# Designing an antibody Fv against a Rhodococcus DUF7264 protein

The target is a DUF7264 domain-containing protein from Rhodococcus.

Target sequence: MADALNDTKKIVRPLELTRGEDFQLIVRPQSGLFQTGTTARIDFFTDPDAGSVTASWSASVSTAQAVWKVESEVADLVKVGTAYLLYFSFPGSPRIDFCRAYGNVVRAQPRSKIS

Starting Fv, with each chain numbered sequentially: VH: QVQLQESGPGLVKPSETLSLTCTVSGGSISSRNVAHGWIRQPPGKGLEWIGSINYSGTTYYNPSLKSRVTISVDTSKNQFSLKMNSMTAADTAVYYCARGAEILYGYDGSLTGHLFAYWGQGTLVTVSS VL: QSALTQPPSVSGAPGQRVAISCTGSSANIGGGFPVHWYQQLPRTAPKLLIYGNSLRYSGVPDRFSGSQSGTSASLVITGLQPEDEADYFCQSLDSSGNSQVFGTGTKVTVL

Co-folded model of the target and the binder:
């Protein structure tokens, strides 16, 4: 499976972060290419009831892939358990926004991986 | 460790242009999801945001200052700069450069917040004849 | 530029609790834009203290806490220490100008 995020309308998946490390993620289209002018973003919410965005990470989008590279100085601001929404915005009048994934932040390699 | 350092003249004559530069070390001016800004503080007074520039080169300005402010980057030197025209005595202040996360609001990202986690030491700019 | 309103000063003895209010409008804090707090020690640059209404920046003691409700935010310092004597500024996005706005600042005095 080349890109699980393109297989369904929405994917519930934890987002793994490691303190002190850069975050990297690549998302590819299931088939074909991303339309020119496509953008992608991950938004983070610390208050799910109020929907307040506390961080937002834009991808570098080419026709082949969307790439997130987020330096640890920014990624470390996001706390464990923070809700996230990954979405694509496609060109149009108006633009079409589409949620690909959501879930909560977890830390990779906790001392015991105990939830 | 990200560090910021302001440089430029401490004295400017009325009606002339202020030019300040901020050198960033320990981090890239072009880091994604990061913005760099200028904030000033008149002696004994509060903080006033002048403007910001983000990783893609988009600029944001305080509406009350926008007509006379330009913020730019020089990626080869890892620097960003402030130019402010038509200086008056009211512009006498400590000028800070700062850096931190950019936060986009709404699905279209049309509203943009800037968080300033790193600050320079500040440089006093006095406007006098 | 419009500023967020803070009391000019608050004071307390060592070990006491002080609270600093930050009042805005529906265009900023009331619009759901998180409040950040900065501490400025005398003759130094501001430093980030609280971000996203209530998240402590790295190295900030847990005696500092932040909250937001309606069009206002609050910074609370418990167990007040002499080194907490400083100016404190809130900040939020203002949607009317797509601009960063700071509060008027509060001097905390430790008696």
């Amino acid at each position: 499976m080349a890109d699980a995020l393109n297989d369904t309308k929405k994917i519930v998946r934890p987002l793994e972060l490691t303190r002190g490390e850069d975050f990297q993620l690549i998302v590819r289209p299931q088939s074909g290419l991303f339309q020119t002018g496509t953008t992608a973003r991950i938004d983070f919410f610390t208050d799910p009831d109020a929907g307040s965005v506390t961080a937002s990470w834009s991808a570098s989008v080419s026709t082949a892939q969307a790439v997130w590279k987020v330096e640890s100085e920014v990624a470390d601001l996001v706390k464990v358990g923070t809700a996230y929404l990954l979405y694509f915005s496609f060109p149009g009048s108006p633009r079409i926004d589409f949620c690909r994934a959501y879930g909560n932040v977890v830390r990779a390699q906790p001392r015991s991986k105990i939830s | 460790q990200v560090q910021l350092q302001e440089s430029g003249p401490g004295l400017v004559k009325p009606s002339e242009t202020l030019s300040l530069t901020c050198t960033v070390s320990g981090g890239s001016i072009s880091s994604r999801n990061v913005a760099h800004g200028w904030i000033r503080q008149p002696p004994g007074k509060g903080l006033e945001w002048i403007g910001s520039i983000n990783y893609s080169g988009t600029t944001y300005y305080n509406p009350s200052l926008k007509s006379r402010v330009t913020i730019s980057v020089d990626t080869s030197k890892n620097q960003f700069s402030l130019k402010m025209n038509s200086m008056t005595a009211a512009d006498t202040a400590v000028y800070y450069c700062a850096r931190g996360a950019e936060i986009l609001y709404g699905y279209d990202g049309s509203l943009t917040g800037h968080l300033f986690a790193y600050w320079g030491q500040g440089t006093l700019v006095t406007v006098s004849s | 530029q419009s500023a967020l309103t803070q009391p000019p000063s608050v004071s307390g003895a060592p070990g006491q609790r002080v609270a600093i209010s930050c009042t805005g409008s529906s265009a900023n804090i009331g619009g759901g834009f998180p409040v950040h707090w900065y501490q400025q020690l005398p003759r130094t640059a501001p430093k980030l203290l609280i971000y996203g209404n209530s998240l402590r920046y790295s190295g900030v003691p847990d005696r500092f806490s932040g909250s937001q409700s309606g069009t206002s935010a609050s910074l609370v310092i418990t167990g007040l220490q002499p080194e907490d004597e400083a100016d404190y500024f809130c900040q939020s996005l203002d949607s009317s100008g797509n601009s960063q706005v700071f509060g008027t600042g509060t001097k905390v005095t430790v008696l």

All structures and binding effects described here are computed, and none has been measured.

## Heavy CDR-H3 along the target's strands

Round 1 sets heavy G106D against the baseline, initially the starting design, and predicted binding is far weaker. The glycine's backbone hydrogen-bonds to target R41, whereas the aspartate variant cannot be placed reliably on the target. An acid near an arginine sounds favorable, and without a dependable structure the contacts cannot explain the loss.

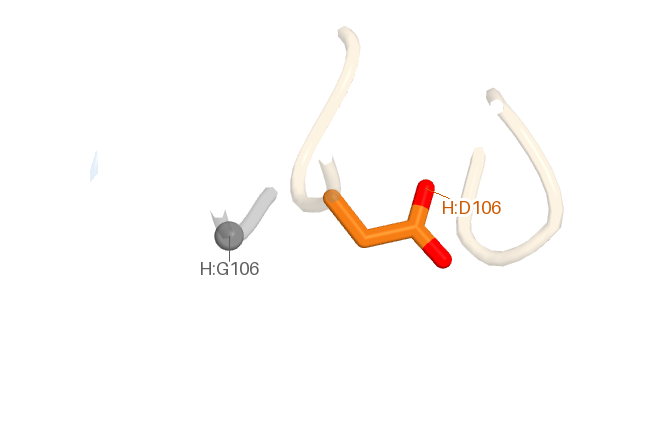
Heavy G106D, with the old side chain gray and the new one orange; target residues, blue in close-ups, are too distant to be drawn here. Dashes in these pictures mark polar contacts in a single prediction; the text goes by what most predictions agree on, which may be fewer bonds.

Round 2, heavy I103R, gives what is expected to be a much worse binder. The isoleucine lies against target V53, T54 and A55, where a loop runs into a strand. Arginine leaves the binding mode unresolved, perhaps because a long, charged side chain suits this small, mostly nonpolar patch poorly.

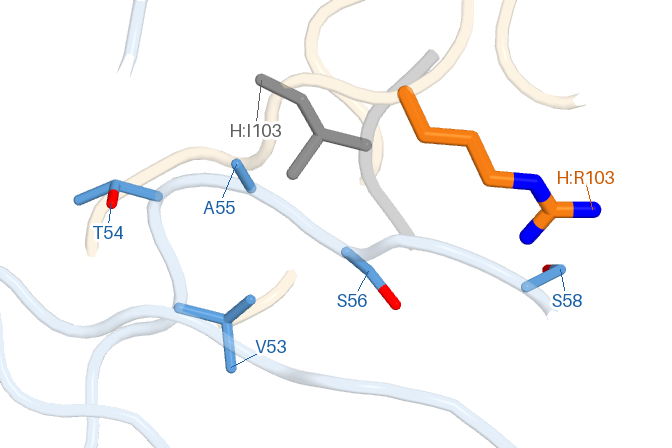
Heavy I103R beside target V53, T54, A55, S56 and S58.

In round 3, heavy I103F brings a large loss of predicted affinity. No trustworthy arrangement replaces the isoleucine's contacts with target V53 to A55. Phenylalanine is hydrophobic too, so charge alone cannot account for this position's sensitivity; size or shape probably matters.

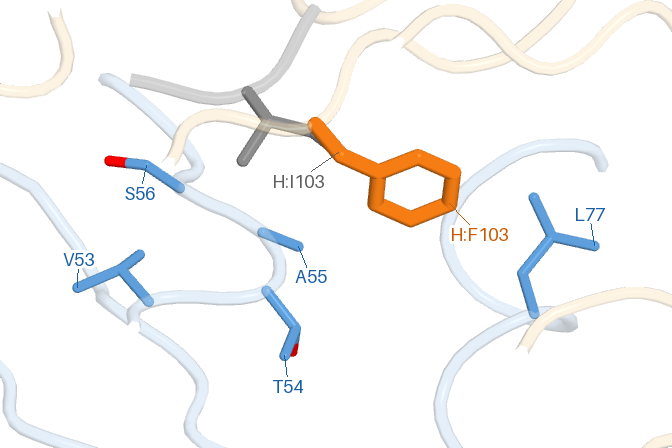
Heavy I103F with target V53 to S56 and L77.

## Light CDR-L2

For round 4, modeling suggests that light S58D leaves affinity about where it is. The serine has no lasting partner on the target, while the aspartate forms a salt bridge with target R19. The cost of stripping water from both charges may cancel their attraction. The swap is not kept.

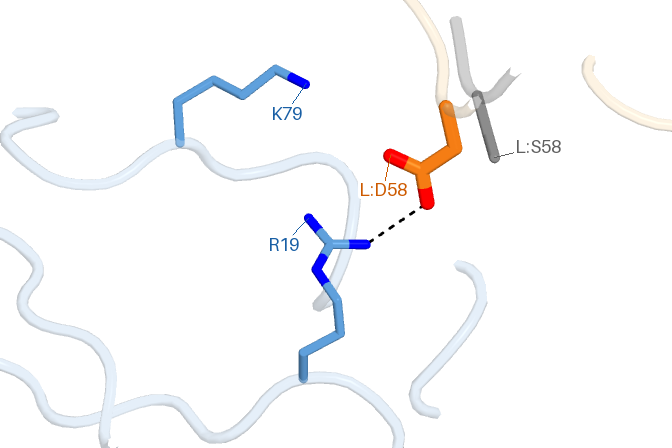
Light S58D with target R19 and K79.

## Heavy CDR-H3, from middle to base

The heavy I103L variant of round 5 shows sharply reduced binding in the model. Isoleucine's fit against target V53 to A55 again gives way to an uncertain placement. Leucine has the same size but branches one carbon farther from the backbone. Taken with arginine and phenylalanine, this suggests that the patch, or the binder loop itself, depends on isoleucine's beta-branched shape.

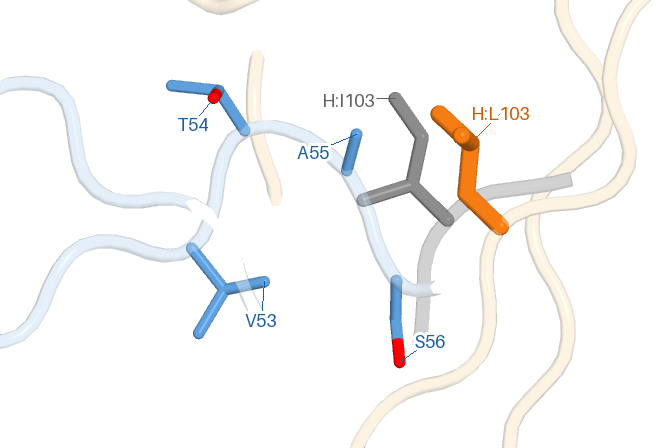
Heavy I103L beside target V53 to S56.

Round 6 makes the swap heavy Y107R, and predicted affinity rises above the baseline. The tyrosine rests against target D97, a strand residue. Arginine preserves that contact and adds a salt bridge, so complementing the acid's charge is the likely benefit. The swap joins the baseline.

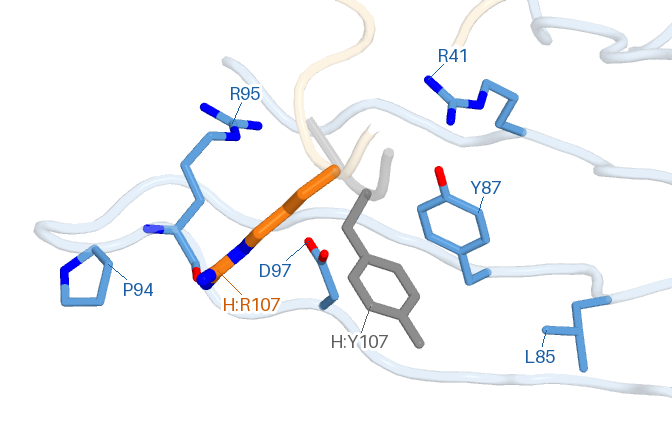
Heavy Y107R among target residues including R41, Y87 and D97.

Round 7 compares heavy A117Y with this new baseline and finds its computed binding stronger. Alanine makes no consistent contact, but tyrosine reaches a target helix, hydrogen-bonding to E73 and lying against E73 and L77. A ring tipped with a hydroxyl plausibly suits this mix of acidic and nonpolar surface. It is carried forward with heavy R107.

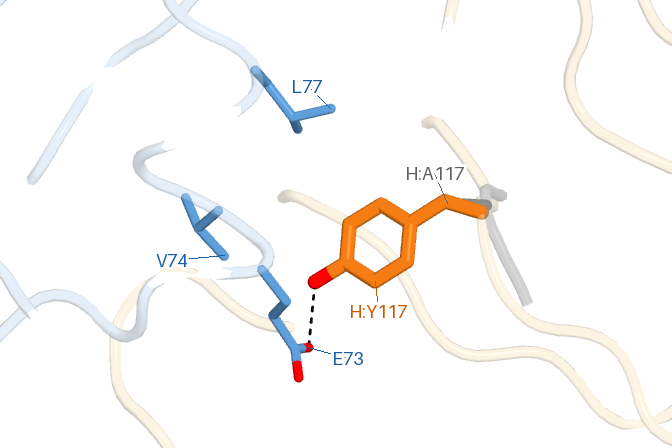
Heavy A117Y with target E73, V74 and L77.

Round 8 repeats heavy G106D, which is now predicted to be roughly neutral. Aspartate retains the glycine's backbone hydrogen bond to target R41, and heavy L104 gains packing against target S56. The contrast with round 1 shows that a swap's effect depends on its background, although either heavy R107 or Y117, or both, could supply the tolerance. The baseline keeps glycine.

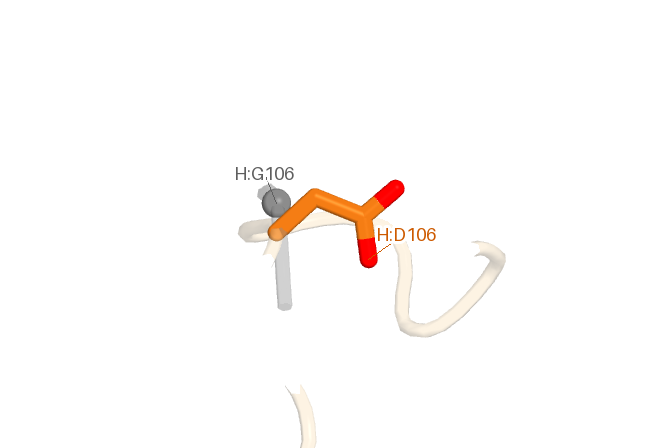
Heavy G106D, with no target residue near enough to be drawn.

## Light and heavy loops around target S52 to T54

In round 9, light P34E causes a steep drop in predicted affinity. Proline only grazes target S52 and V53, while glutamate hydrogen-bonds to target T46 and S52 and presses against T54. Heavy L104 also gains packing with target S56. However, heavy I103 loses target A55, and light R56 loses its backbone hydrogen bond to target K79. The new bonds may not repay the cost of confining a charge and disturbing these contacts.

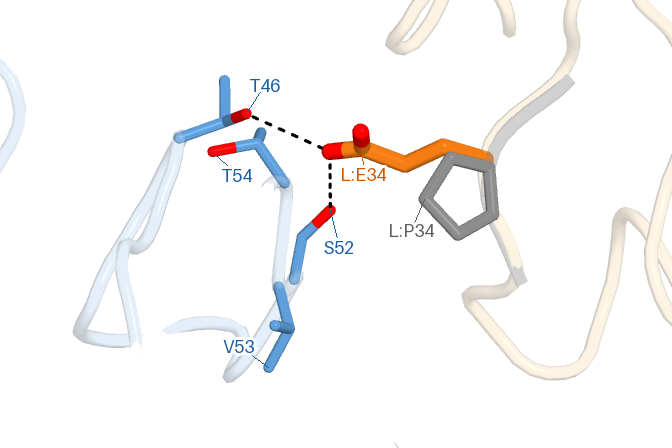
Light P34E with target T46, S52, V53 and T54.

Modeling of round 10 suggests that heavy R107N costs the binder much of its affinity. The packing and salt bridge with target D97 disappear, and the shorter, neutral asparagine instead touches and hydrogen-bonds to target S52. Arginine outperforms both tyrosine and asparagine, which supports a role for a long, positive side chain here.

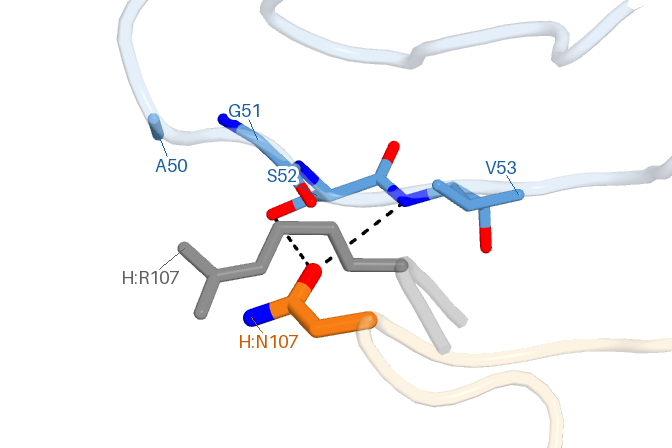
Heavy R107N with target A50 to V53, the old binder overlaid on the new pose.

The light G32R variant of round 11 shows essentially unchanged binding in the model. Glycine brushes target S52, whereas arginine reaches target A50 and hydrogen-bonds to its backbone. Heavy I103 also picks up target V53. Pinning down a flexible side chain may cost as much as these contacts return, and the swap is dropped.

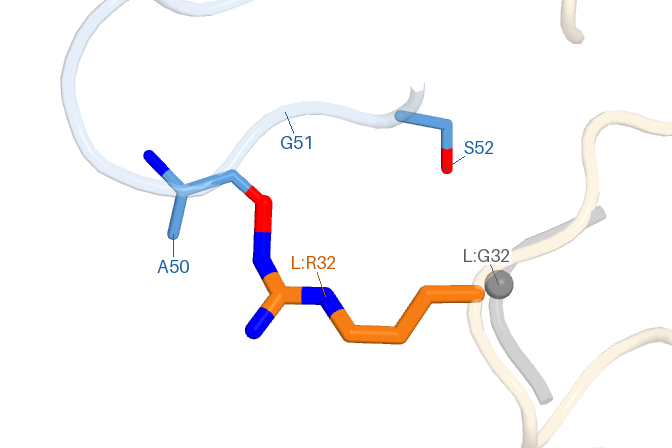
Light G32R with target A50, G51 and S52.

Round 12 introduces light G52R, and predicted affinity falls far below the baseline. Glycine sits just within reach of target T46 and T54. Arginine lodges against T54, and the Fv shifts. Heavy Y118 gains a hydrogen bond to target E73, but heavy R99 loses its salt bridge to that residue, and heavy L104 loses both its packing with target R41 and its backbone bond to target S56. There is probably too little room for so large a side chain.

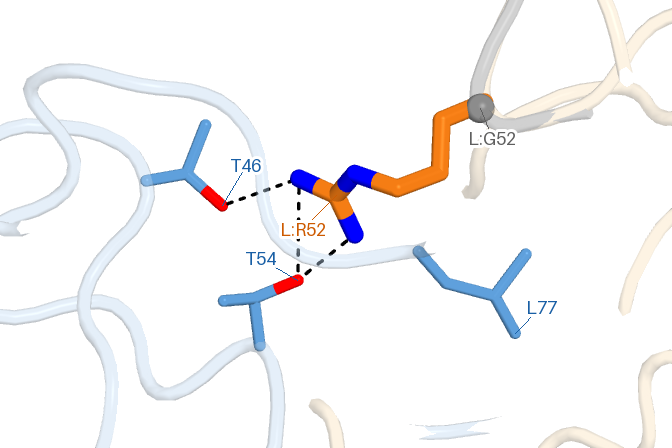
Light G52R with target T46, T54 and L77, the old binder overlaid on the new pose.

Round 13 weighs heavy Y105F against the baseline, and their computed binding is about equal. Either ring leans on target V53, and heavy I103 gains contact with that valine as well. The hydroxyl therefore seems dispensable against this nonpolar partner. Tyrosine stays.

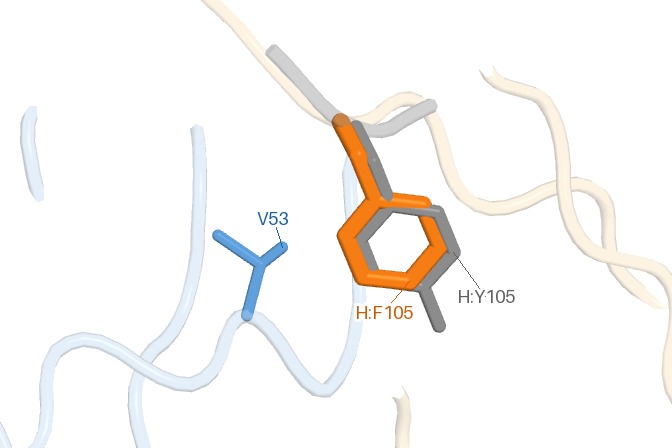
Heavy Y105F beside target V53.

## Heavy CDR-H1 near target S58 to S60

Round 14, heavy R32S, yields what is expected to be a better binder. Arginine hydrogen-bonds to the backbone of target S58 and A59 and rests on S60, while serine only skims target S58 and K69. Elsewhere, heavy Y117 gains contact with target V74. The local contacts do not explain the improvement, though removing bulk and a positive charge near target K69 may let the Fv settle better. The swap enters the baseline.

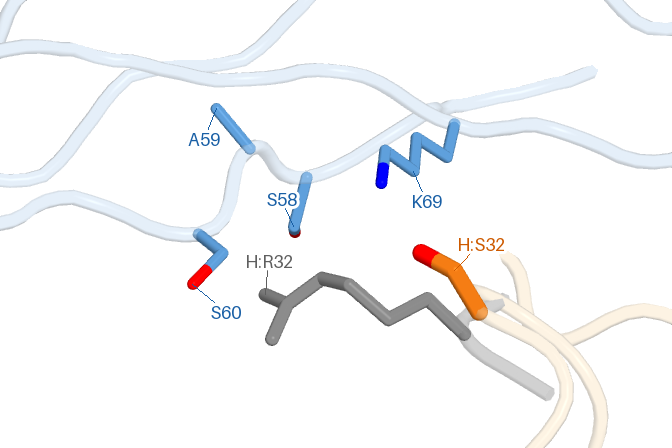
Heavy R32S with target S58, A59, S60 and K69.

## The target helix and its flanking loops

In round 15, light L55N leaves predicted affinity about level. Both leucine and asparagine lie against target K79, suggesting that this loop contact does not require a hydrophobic partner. Leucine is retained.

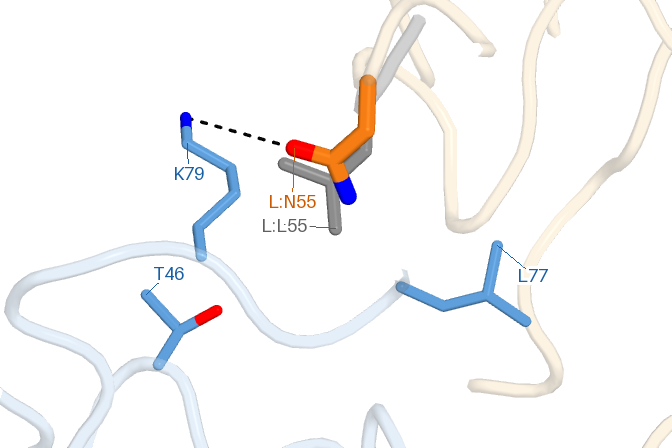
Light L55N with target T46, L77 and K79.

For round 16, modeling suggests that the binder holds its affinity after heavy Y118N. Tyrosine's contact with target E73 is lost and asparagine finds no stable replacement, while heavy R107 gains packing against target D97. Either the ring contributes little or the two changes offset each other. The baseline is unchanged.

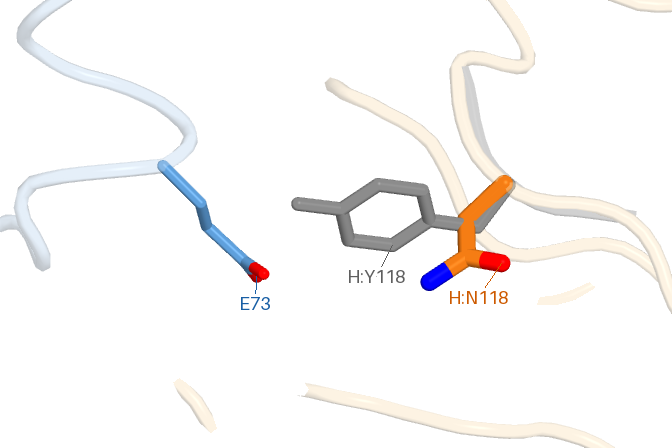
Heavy Y118N with target E73.

The heavy S31A variant of round 17 shows much the same predicted binding. Alanine still touches target E71 but cannot make the serine's hydrogen bond, and heavy R107 again gains packing with target D97. That bond may be worth little because water can satisfy the glutamate instead. The swap is not adopted.

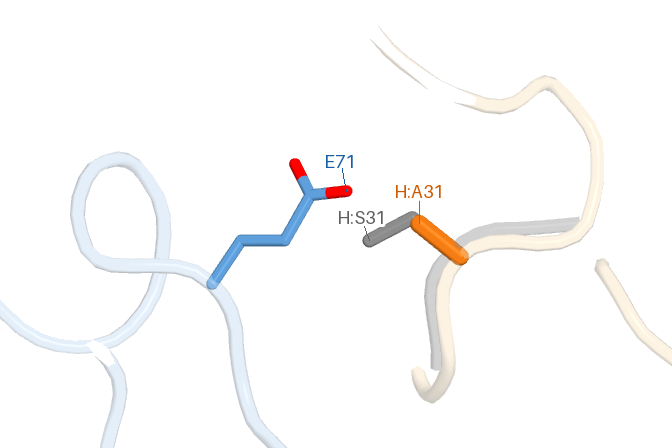
Heavy S31A beside target E71.

## The whole interface

The best design is the baseline set in round 14, which carries heavy R32S, Y107R and A117Y with the original light chain. It is predicted to bind far better than the starting Fv, and its modeled interface is well defined.

Final sequences: VH: QVQLQESGPGLVKPSETLSLTCTVSGGSISSSNVAHGWIRQPPGKGLEWIGSINYSGTTYYNPSLKSRVTISVDTSKNQFSLKMNSMTAADTAVYYCARGAEILYGRDGSLTGHLFYYWGQGTLVTVSS VL: QSALTQPPSVSGAPGQRVAISCTGSSANIGGGFPVHWYQQLPRTAPKLLIYGNSLRYSGVPDRFSGSQSGTSASLVITGLQPEDEADYFCQSLDSSGNSQVFGTGTKVTVL

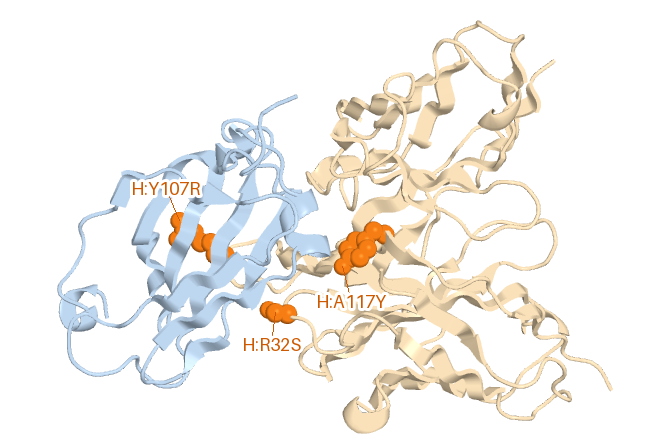
The final complex, with the target pale blue, the binder pale orange and side chains that differ from the start as orange spheres.

Along the target's strands, the predictions favor isoleucine at heavy 103, fitted against target T54 and A55. Beside it, the backbones of heavy L104 and G106 hydrogen-bond to target S56 and R41 respectively, and either tyrosine or phenylalanine at heavy 105 covers target V53. Heavy N33 meets target W57 and S58, with serine preferred over arginine at neighboring heavy 32. Arginine is the best residue tried at heavy 107, probably because of target D97, although that pairing is not a steady contact in the final model.

At the helix, the predictions favor tyrosine at heavy 117 against target E73 and V74. Light Y51 and Y57 supply rings for target L77, the light R56 backbone bonds to target K79, and heavy R99 now pairs with target E71, though no round tests these four positions. Heavy 31, heavy 118 and light 55 each tolerate the swap tried.

The models disfavor reshaping heavy I103, placing asparagine at heavy 107, or putting glutamate at light 34 or arginine at light 52. Aspartate at heavy 106 is at best neutral. An added hydrogen bond or salt bridge does not by itself raise predicted affinity, especially when established contacts are lost along the way.